Nanobody edits against a DUF1844 domain-containing protein

Target, a DUF1844 domain-containing protein from Nitrospirota: MAESDAAHQAPAFPVTFSSFVISLGSSSLMLMGEKLDPQQQAVPVNLPQAKEIIDLLSVLEEKTKGNLTSEEQTVLRDMLYALRMKYVSLSSGK

Starting nanobody: QVQLVESGGGVVQAGGSLRLSCAASGSGFIIPRMAWYRQAPGNVRRLVAAISQSGGSTNYEDSVRGRFTISRDNAENTVSLQMNSLKPEDTAIYYCNVRIIDFSPGRYGDSWGQGTQVTVSS

Computed backbone of the complex, before any changes:
């Protein structure tokens, strides 16, 4: 199965817990200088604001403990790990 | 739109070594988990080894534990499988697999390489 292509109706509309987490993570990464969408204009780097989003996701992890599906928990955990590592790298590698 | 490029397969005699490599290229994604699977003729595709984003969590099929080592380089988005003490039963097509968070258009799922043949002759 060729699931790696983005040809499957690129649906950007389902509002689920996982899509919410991905949306917030995208915003935090863009504030940390990542170019995630070739059509998206770059935003100015803003580490404090990126950290606020990381903190928001951390609150969500705590508040949803025990109430997520296995997939939802995995997406949130993977996202938080990636964001925290990026943030630490940028904030400590100056 | 991740692209996976596998390399390092080939023919080797029993007891030999090979190192498989898979580089994930493109932008707009993160890769929480990388893995190698293999498929011997007439069999289903099976996990060989997996590694988390931190590199601290690894998982190996029992038959390769102690002989194979998975590692990843997050700066290059590359996963490697060092295969030592190869046996004829290791003969298979080896597939690179990544679990990906793709931000445009926002997907969480798997992506697969095309596969690379490893043949271990007795």
């Amino acid at each position: 199965m060729a699931e790696s292509d983005a040809a499957h109706q690129a649906p950007a509309f389902p509002v689920t817990f996982s899509s919410f987490v991905i949306s917030l993570g995208s915003s935090s990464l863009m504030l940390m200088g990542e170019k995630l969408d070739p059509q998206q204009q770059a935003v100015p780097v803003n580490l404090p604001q990126a950290k606020e989003i990381i903190d928001l996701l951390s609150v969500l992890e705590e508040k949803t403990k025990g109430n997520l599906t296995s997939e939802e928990q995995t997406v949130l955990r993977d996202m938080l790990y990636a964001l925290r590592m990026k943030y630490v790298s940028l904030s400590s590698g100056k | 739109q991740v692209q996976l490029v596998e390399s390092g397969g080939g023919v080797v005699q029993a007891g030999g070594s090979l190192r498989l490599s898979c580089a994930a290229s493109g932008s707009g994604f993160i890769i929480p988990r990388m893995a190698w699977y293999r498929q011997a003729p007439g069999n289903v595709r099976r996990l060989v080894a997996a590694i988390s984003q931190s590199g601290g969590s690894t998982n190996y099929e029992d038959s390769v534990r102690g002989r194979f080592t998975i590692s990843r380089d997050n700066a290059e988005n590359t996963v490697s499988l060092q295969m030592n003490s190869l046996k004829p039963e290791d003969t298979a097509i080896y597939y690179c697999n990544v679990r990906i968070i793709d931000f445009s258009p926002g997907r969480y799922g798997d992506s697969w390489g095309q596969g690379t043949q490893v043949t271990v002759s007795s």

The site combined helical target residues, including Ile22, Leu29, Val75, Asp78, Met79 and Tyr81, with a loop around Leu36, and was largely hydrophobic. In the binder's CDR3, Ile101 and Phe103 lay against target Ile22 and Met79, and Tyr108 hydrogen-bonded to target Asp78. CDR1 residues Ile30 and Pro32 met target Ala82 and Asp78, respectively, while CDR2 residues Gln53 and Ser54 rested on target Tyr81. Numbering is sequential along each chain and follows no antibody scheme.

A script made each candidate from the best design so far, called the reference. All structures and outcomes were computed, and none was checked by experiment.

With I101L and F103L, the predicted association with the target deteriorated. Binder Phe103 had spanned target Ile22, Ser26, Leu29, Leu36 and Met79, with Ile101 alongside it in CDR3. Two leucines kept the hydrophobic character but changed the shape, and the candidate could not be placed reliably.

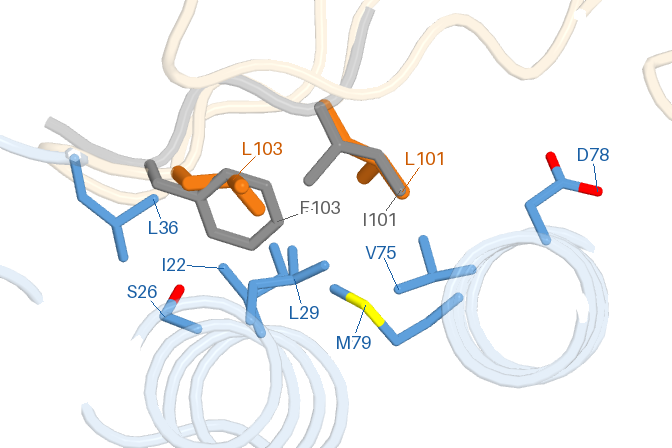
F103L and I101L near target Ile22, Leu36 and Met79, with old side chains gray, new ones orange and target residues blue. These views use one predicted model apiece and draw its polar contacts as dashes; the discussion ignores those that don't recur across predictions.

Put simply, G106D and D110S made the modelled binder stick less tightly. In CDR3, Gly106 had only grazed target Ile22, and Asp110 had no lasting contact. No dependable pose emerged, though a charge near Ile22 or the loss of glycine's flexibility may have been costly.

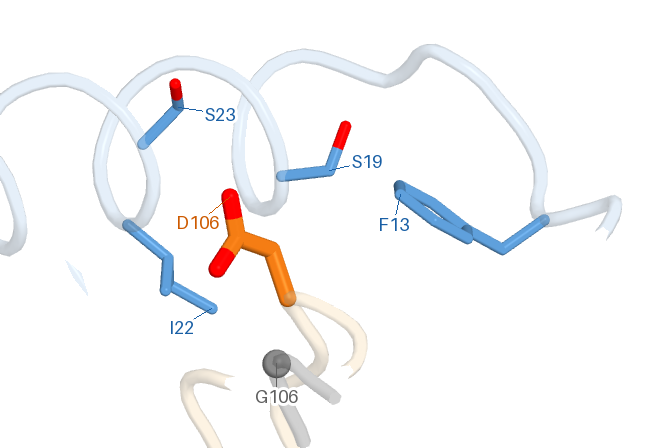
G106D with target Phe13, Ser19, Ile22 and Ser23.

The note on I30R, S54H and D110N was a predicted affinity loss. Binder Ile30 had covered target Ala82, and binder Ser54 had met target Tyr81. A long, charged arginine plausibly suited the nonpolar spot at Ala82 poorly, but the pose was uncertain and the three edits could not be separated.

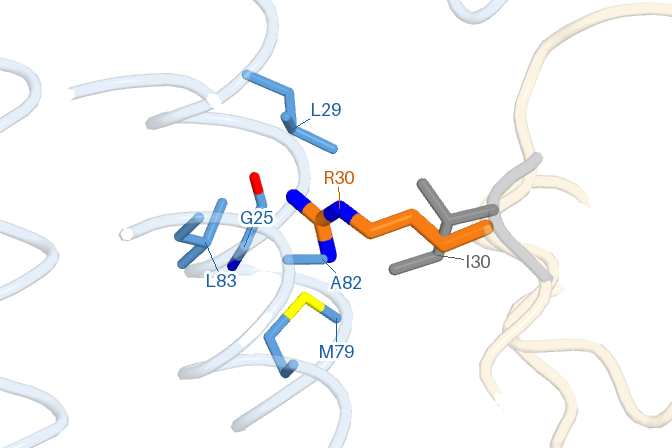
I30R laid onto the earlier design's pose, near target Leu29, Met79 and Ala82.

Next came Q53T and R107L. They hurt predicted binding. Binder Gln53 had leaned on target Tyr81, while Arg107 in CDR3 had brushed target Ile22. The shorter threonine may have fallen short of the ring, although there was no trustworthy pose to show it.

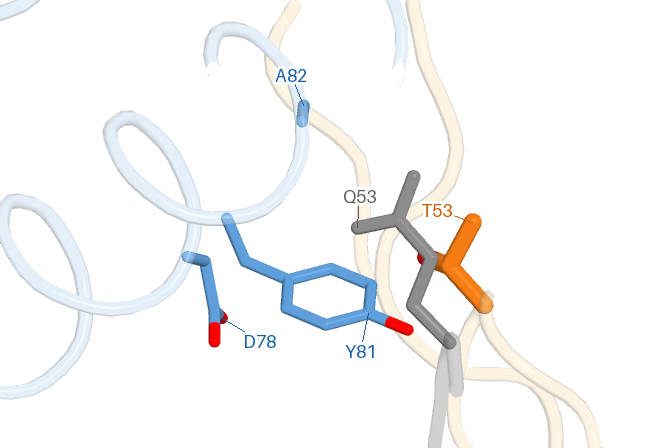
Q53T with target Asp78, Tyr81 and Ala82.

For the candidate with F103W and D110R, computed affinity was lower than the reference's. Tryptophan may have been too bulky for the space binder Phe103 occupied among target Ile22, Leu29 and Met79, while D110R reversed a CDR3 charge. The placement was unresolved, and the starting design remained the reference.

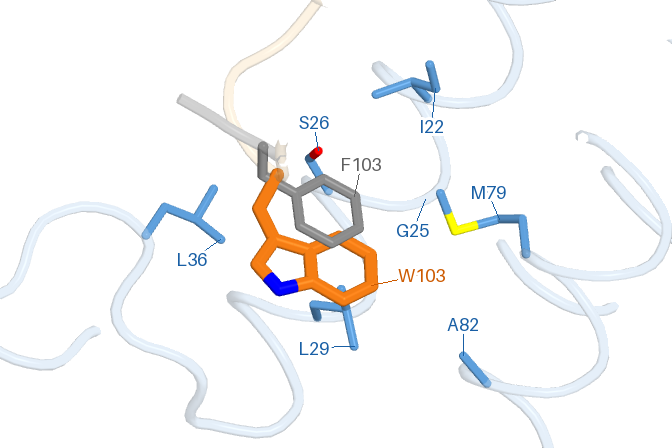
F103W among target Ile22, Ser26, Leu29, Leu36 and Met79.

With G55P and P105A, the modelled association improved. Neither binder position had held a steady contact. Now Pro55 in CDR2 grazed target Tyr81, Ala105 in CDR3 grazed target Phe13, and binder Gln53 gained a hydrogen bond to the backbone of target Asp78. Since proline restricts the backbone, adding one and removing another may have helped through loop shape. Both edits were carried forward.

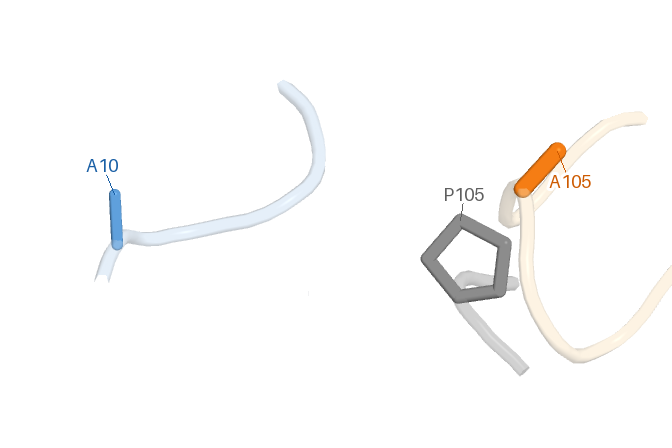
P105A with target Ala10.

In short, I101L, F103L and G109E were predicted to make the binder stick far more tightly. Binder Leu101 kept target Ile22 but gave up Val75 and Met79, and binder Leu103 kept target Ile22 and Leu36 but gave up Ser26, Leu29 and Met79. Meanwhile, binder Ile30 gained packing on target Asp78, Met79 and Ala82 relative to the reference, suggesting that the reshaped CDR3 let CDR1 settle closer. Binder Glu109, like the glycine before it, made no stable contact. The same leucines had fared worse without G55P, P105A and G109E, so their effect apparently depended on context, and no single edit could take the credit. This candidate became the reference.

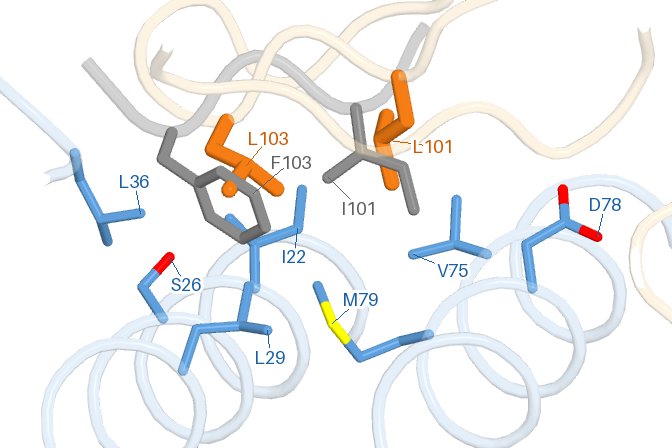
F103L and I101L with target Ile22, Leu36, Val75 and Met79.

The note on P32N, S54L and L101E was a large predicted affinity loss. Binder Pro32, Ser54 and Leu101 had rested on target Asp78, Tyr81 and Ile22, respectively. No reliable pose remained. Burying glutamate against hydrophobic Ile22 would be expensive, which offered one likely cause.

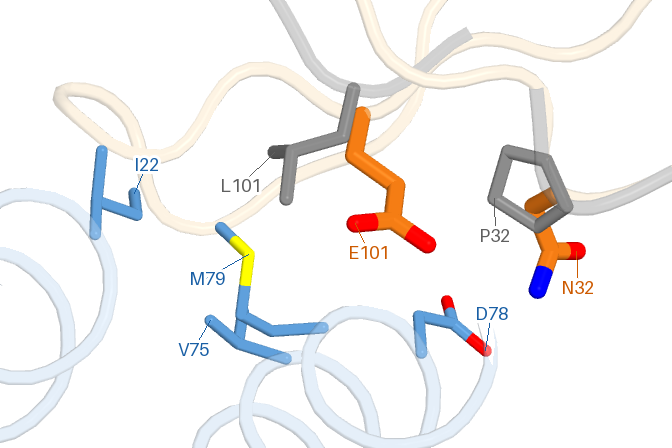
L101E and P32N laid onto the earlier design's pose, near target Ile22, Asp78 and Met79.

Next were G28Y and L101I. They badly hurt modelled binding. Gly28 in CDR1 had skimmed target Lys35 and Leu36, where a tyrosine might not fit. Isoleucine restored a branch close to the binder's backbone, perhaps disturbing the fit on target Ile22, but the new contacts could not be established.

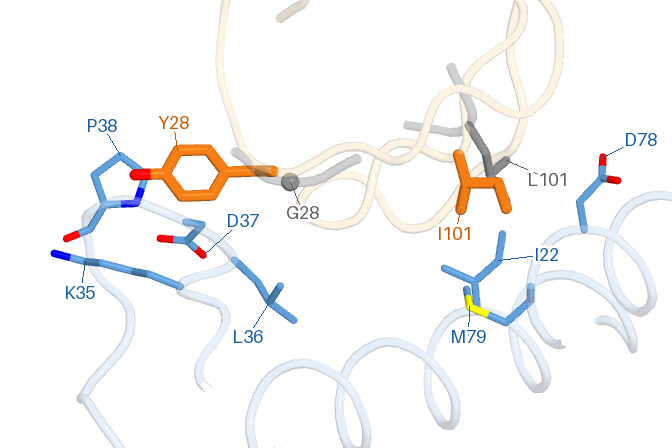
L101I and G28Y with target Ile22, Lys35, Leu36 and Met79.

For P32I with L101V, predicted affinity was far below the reference's. The binder lost the rigid proline against target Asp78, and its side chain facing target Ile22 became shorter. The pose was unclear, but both replacements were nonpolar, so hydrophobicity alone seemed insufficient.

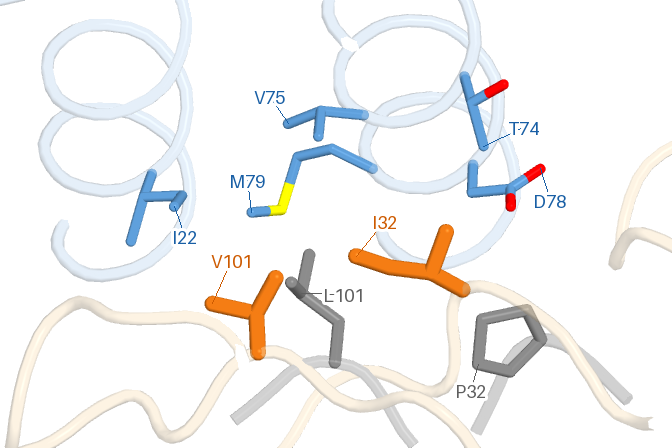
L101V and P32I with target Ile22, Val75 and Asp78.

With S27R, G28I and L103F, the computed association deteriorated sharply. Binder Ser27 had only brushed the target loop, whereas Arg27 hydrogen-bonded to its Leu36 backbone and lay against its Pro38. Binder Ile28 lost glycine's light touch on that loop, while binder Phe29 gained target Leu36. Binder Phe103 left target Leu36 and regained Ser26, Leu29 and Met79, and binder Ile30 lost target Asp78. The added contacts did not pay off, possibly because CDR1 sat less well.

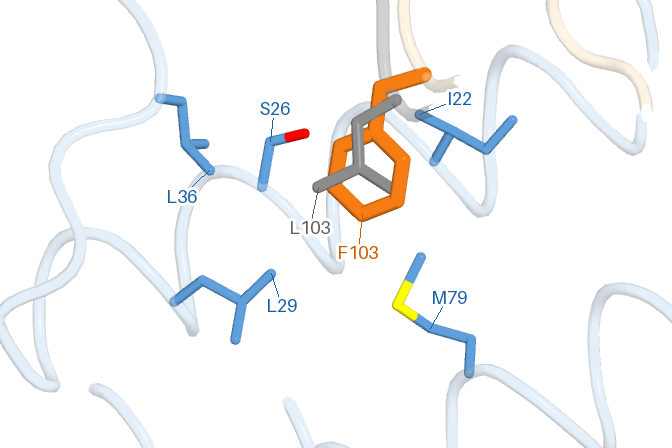
L103F with target Ile22, Ser26, Leu29, Leu36 and Met79.

Put simply, G28D and L101F made the modelled binder stick far less tightly. A charge replaced the glycine beside target Lys35 and Leu36, and a ring replaced the leucine on target Ile22. Lost flexibility or crowding could have been responsible, but no credible pose distinguished them.

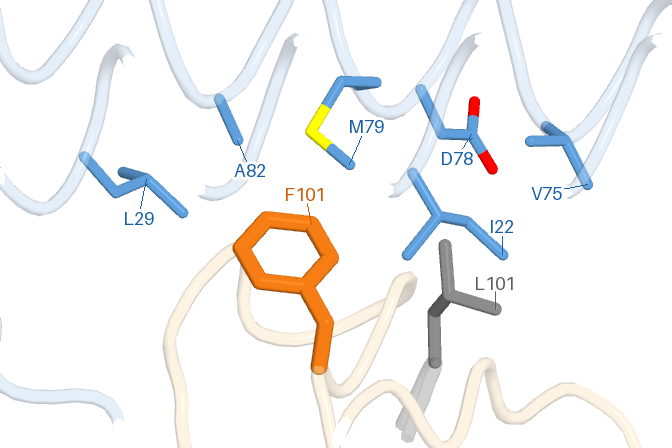
L101F with target Ile22, Val75, Asp78 and Met79.

The note on L101M, L103M and G106R was a steep drop in predicted affinity. Both methionines kept the leucines' contacts, with binder Met101 adding target Val75, Asp78 and Met79, and binder Met103 adding target Ser26 and Met79. Binder Arg106 spread over target Phe13, Ser19, Ile22 and Ser23, where glycine had hardly reached Ile22. Yet binder Ile30 again lost target Asp78, hinting that longer CDR3 side chains competed with CDR1 for the same helix.

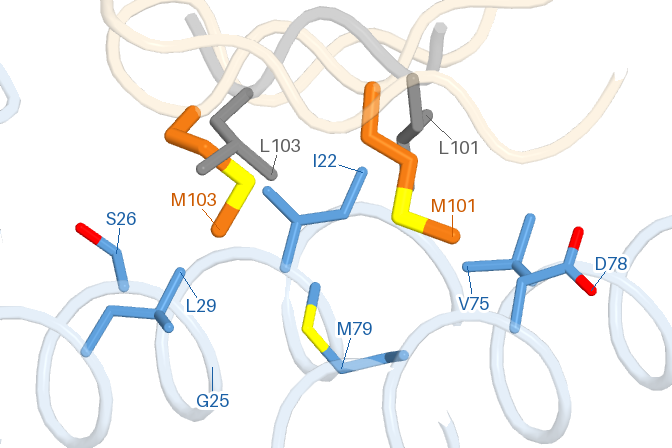
L103M and L101M with target Ile22, Ser26, Asp78 and Met79.

Then came S27V and Y108E. They greatly weakened predicted binding. Binder Ser27 had touched the target loop only lightly, but binder Tyr108 had covered target Thr74 and Val75 and hydrogen-bonded to Asp78. Glutamate would remove the ring and hydrogen-bond donor and bring two acids together, a plausible explanation that the uncertain pose left open.

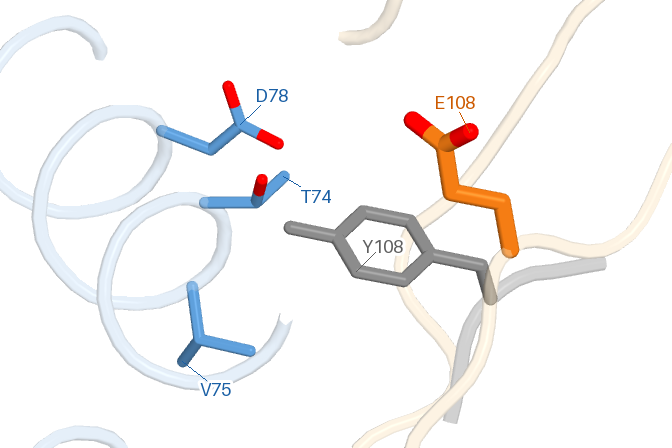
Y108E laid onto the earlier design's pose, beside target Thr74, Val75 and Asp78.

For L101F with Y108I, computed affinity was far lower than the reference's. Isoleucine could not replace tyrosine's hydrogen bond to target Asp78, and phenylalanine added bulk near target Ile22. The candidate found no convincing pose. Because L101F had already appeared in a large loss, the cost of Y108I itself was unknown.

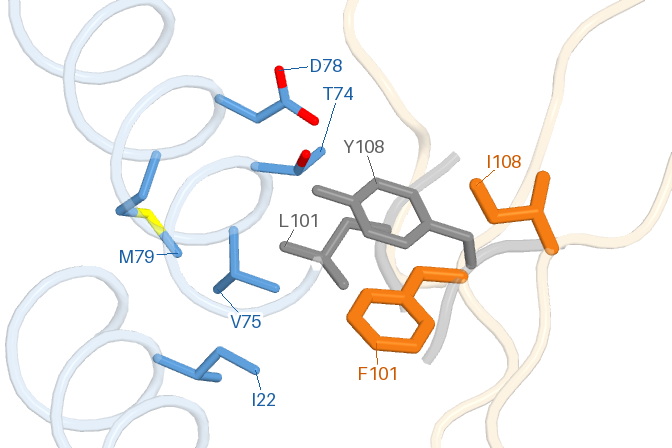
Y108I and L101F laid onto the earlier design's pose, near target Ile22, Val75 and Asp78.

With G56S and S104V, the predicted association improved. Position 56 in CDR2 had no stable contact before or after. Val104 in CDR3 just reached target Leu36, where serine had made no steady contact. That light nonpolar touch may have helped, but the contacts did not really explain the gain. Both edits entered the reference.

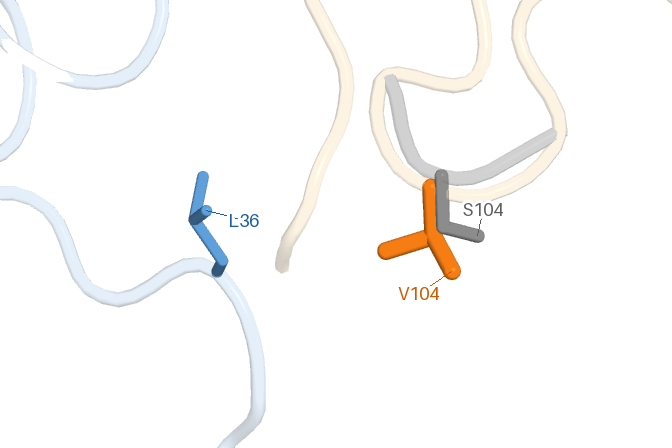
S104V beside target Leu36.

In short, S27R, Q53N and L103W were predicted to make the binder stick far less tightly. Binder Ser27 had skimmed the target loop, and binder Gln53 had bonded to the target Asp78 backbone while lying against Tyr81 and Ala82. Asparagine may have been too short for that role, and tryptophan too large for leucine's place by target Ile22 and Leu36. The new arrangement was unresolved.

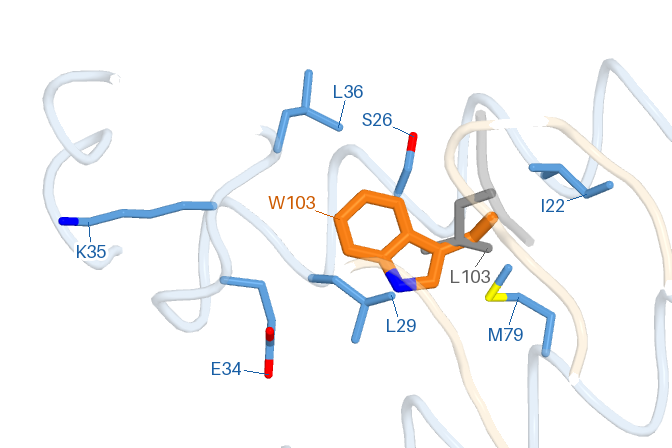
L103W with target Ile22, Leu29, Leu36 and Met79.

The note on G28P, L101R and G106I was a large loss of computed affinity. The edits removed two flexible glycines, one near target Lys35 and Leu36 and one near Ile22, and put a charge where binder Leu101 had met target Ile22. Any of these could have mattered, and no firm pose emerged.

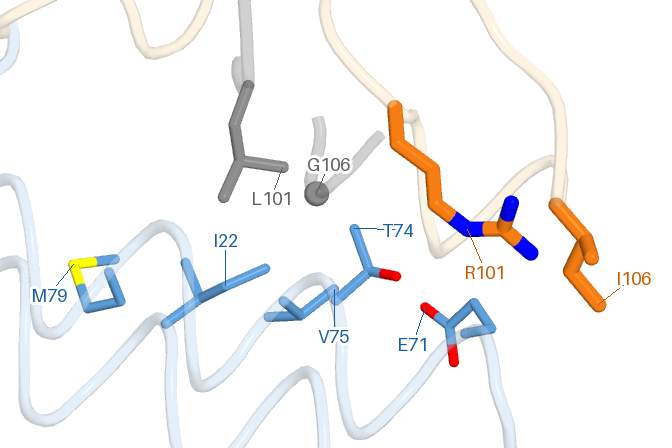
L101R and G106I laid onto the earlier design's pose, near target Ile22, Val75 and Met79.

The best design carried G55P, G56S, I101L, F103L, S104V, P105A and G109E. It was predicted to bind far better than the start, with a confidently modelled interface.

Its sequence: QVQLVESGGGVVQAGGSLRLSCAASGSGFIIPRMAWYRQAPGNVRRLVAAISQSPSSTNYEDSVRGRFTISRDNAENTVSLQMNSLKPEDTAIYYCNVRILDLVAGRYEDSWGQGTQVTVSS

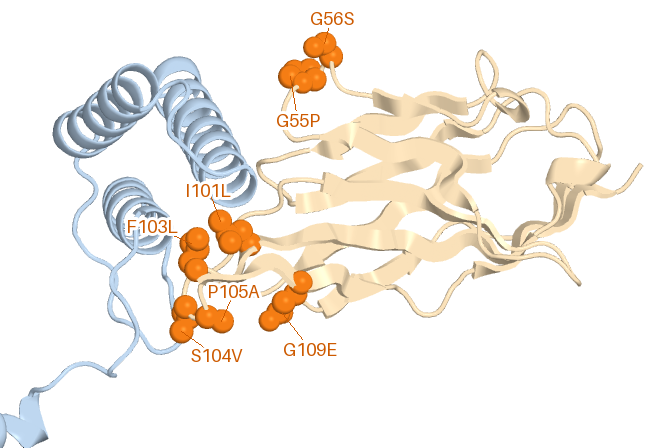
The final complex, with the target pale blue, the binder pale orange and side chains that differ from the start as orange spheres.

Against this target, the predictions favored an interface shared among all three binder loops. In CDR1, nonpolar Ile30 covered target Asp78, Met79 and Ala82, with Pro32 also on Asp78. In CDR2, the long polar Gln53 reached the target Asp78 backbone and joined small Ser54 on target Tyr81, while framework Asn74 met target Met85. In CDR3, they favored medium-sized leucines at 101 and 103 against target Ile22, the latter also reaching Leu36, and a tyrosine at 108, offering a ring to target Thr74 and Val75 and a hydrogen bond to Asp78.

In that setting, the predictions disfavored candidates with charged, aromatic or beta-branched residues at binder position 101, longer or bulkier ones at 103, or replacements for Gly28, Pro32, Gln53 or Tyr108, although these edits always came with others. Extra CDR3 contacts were not favored when binder Ile30 lost part of its hold on the target helix.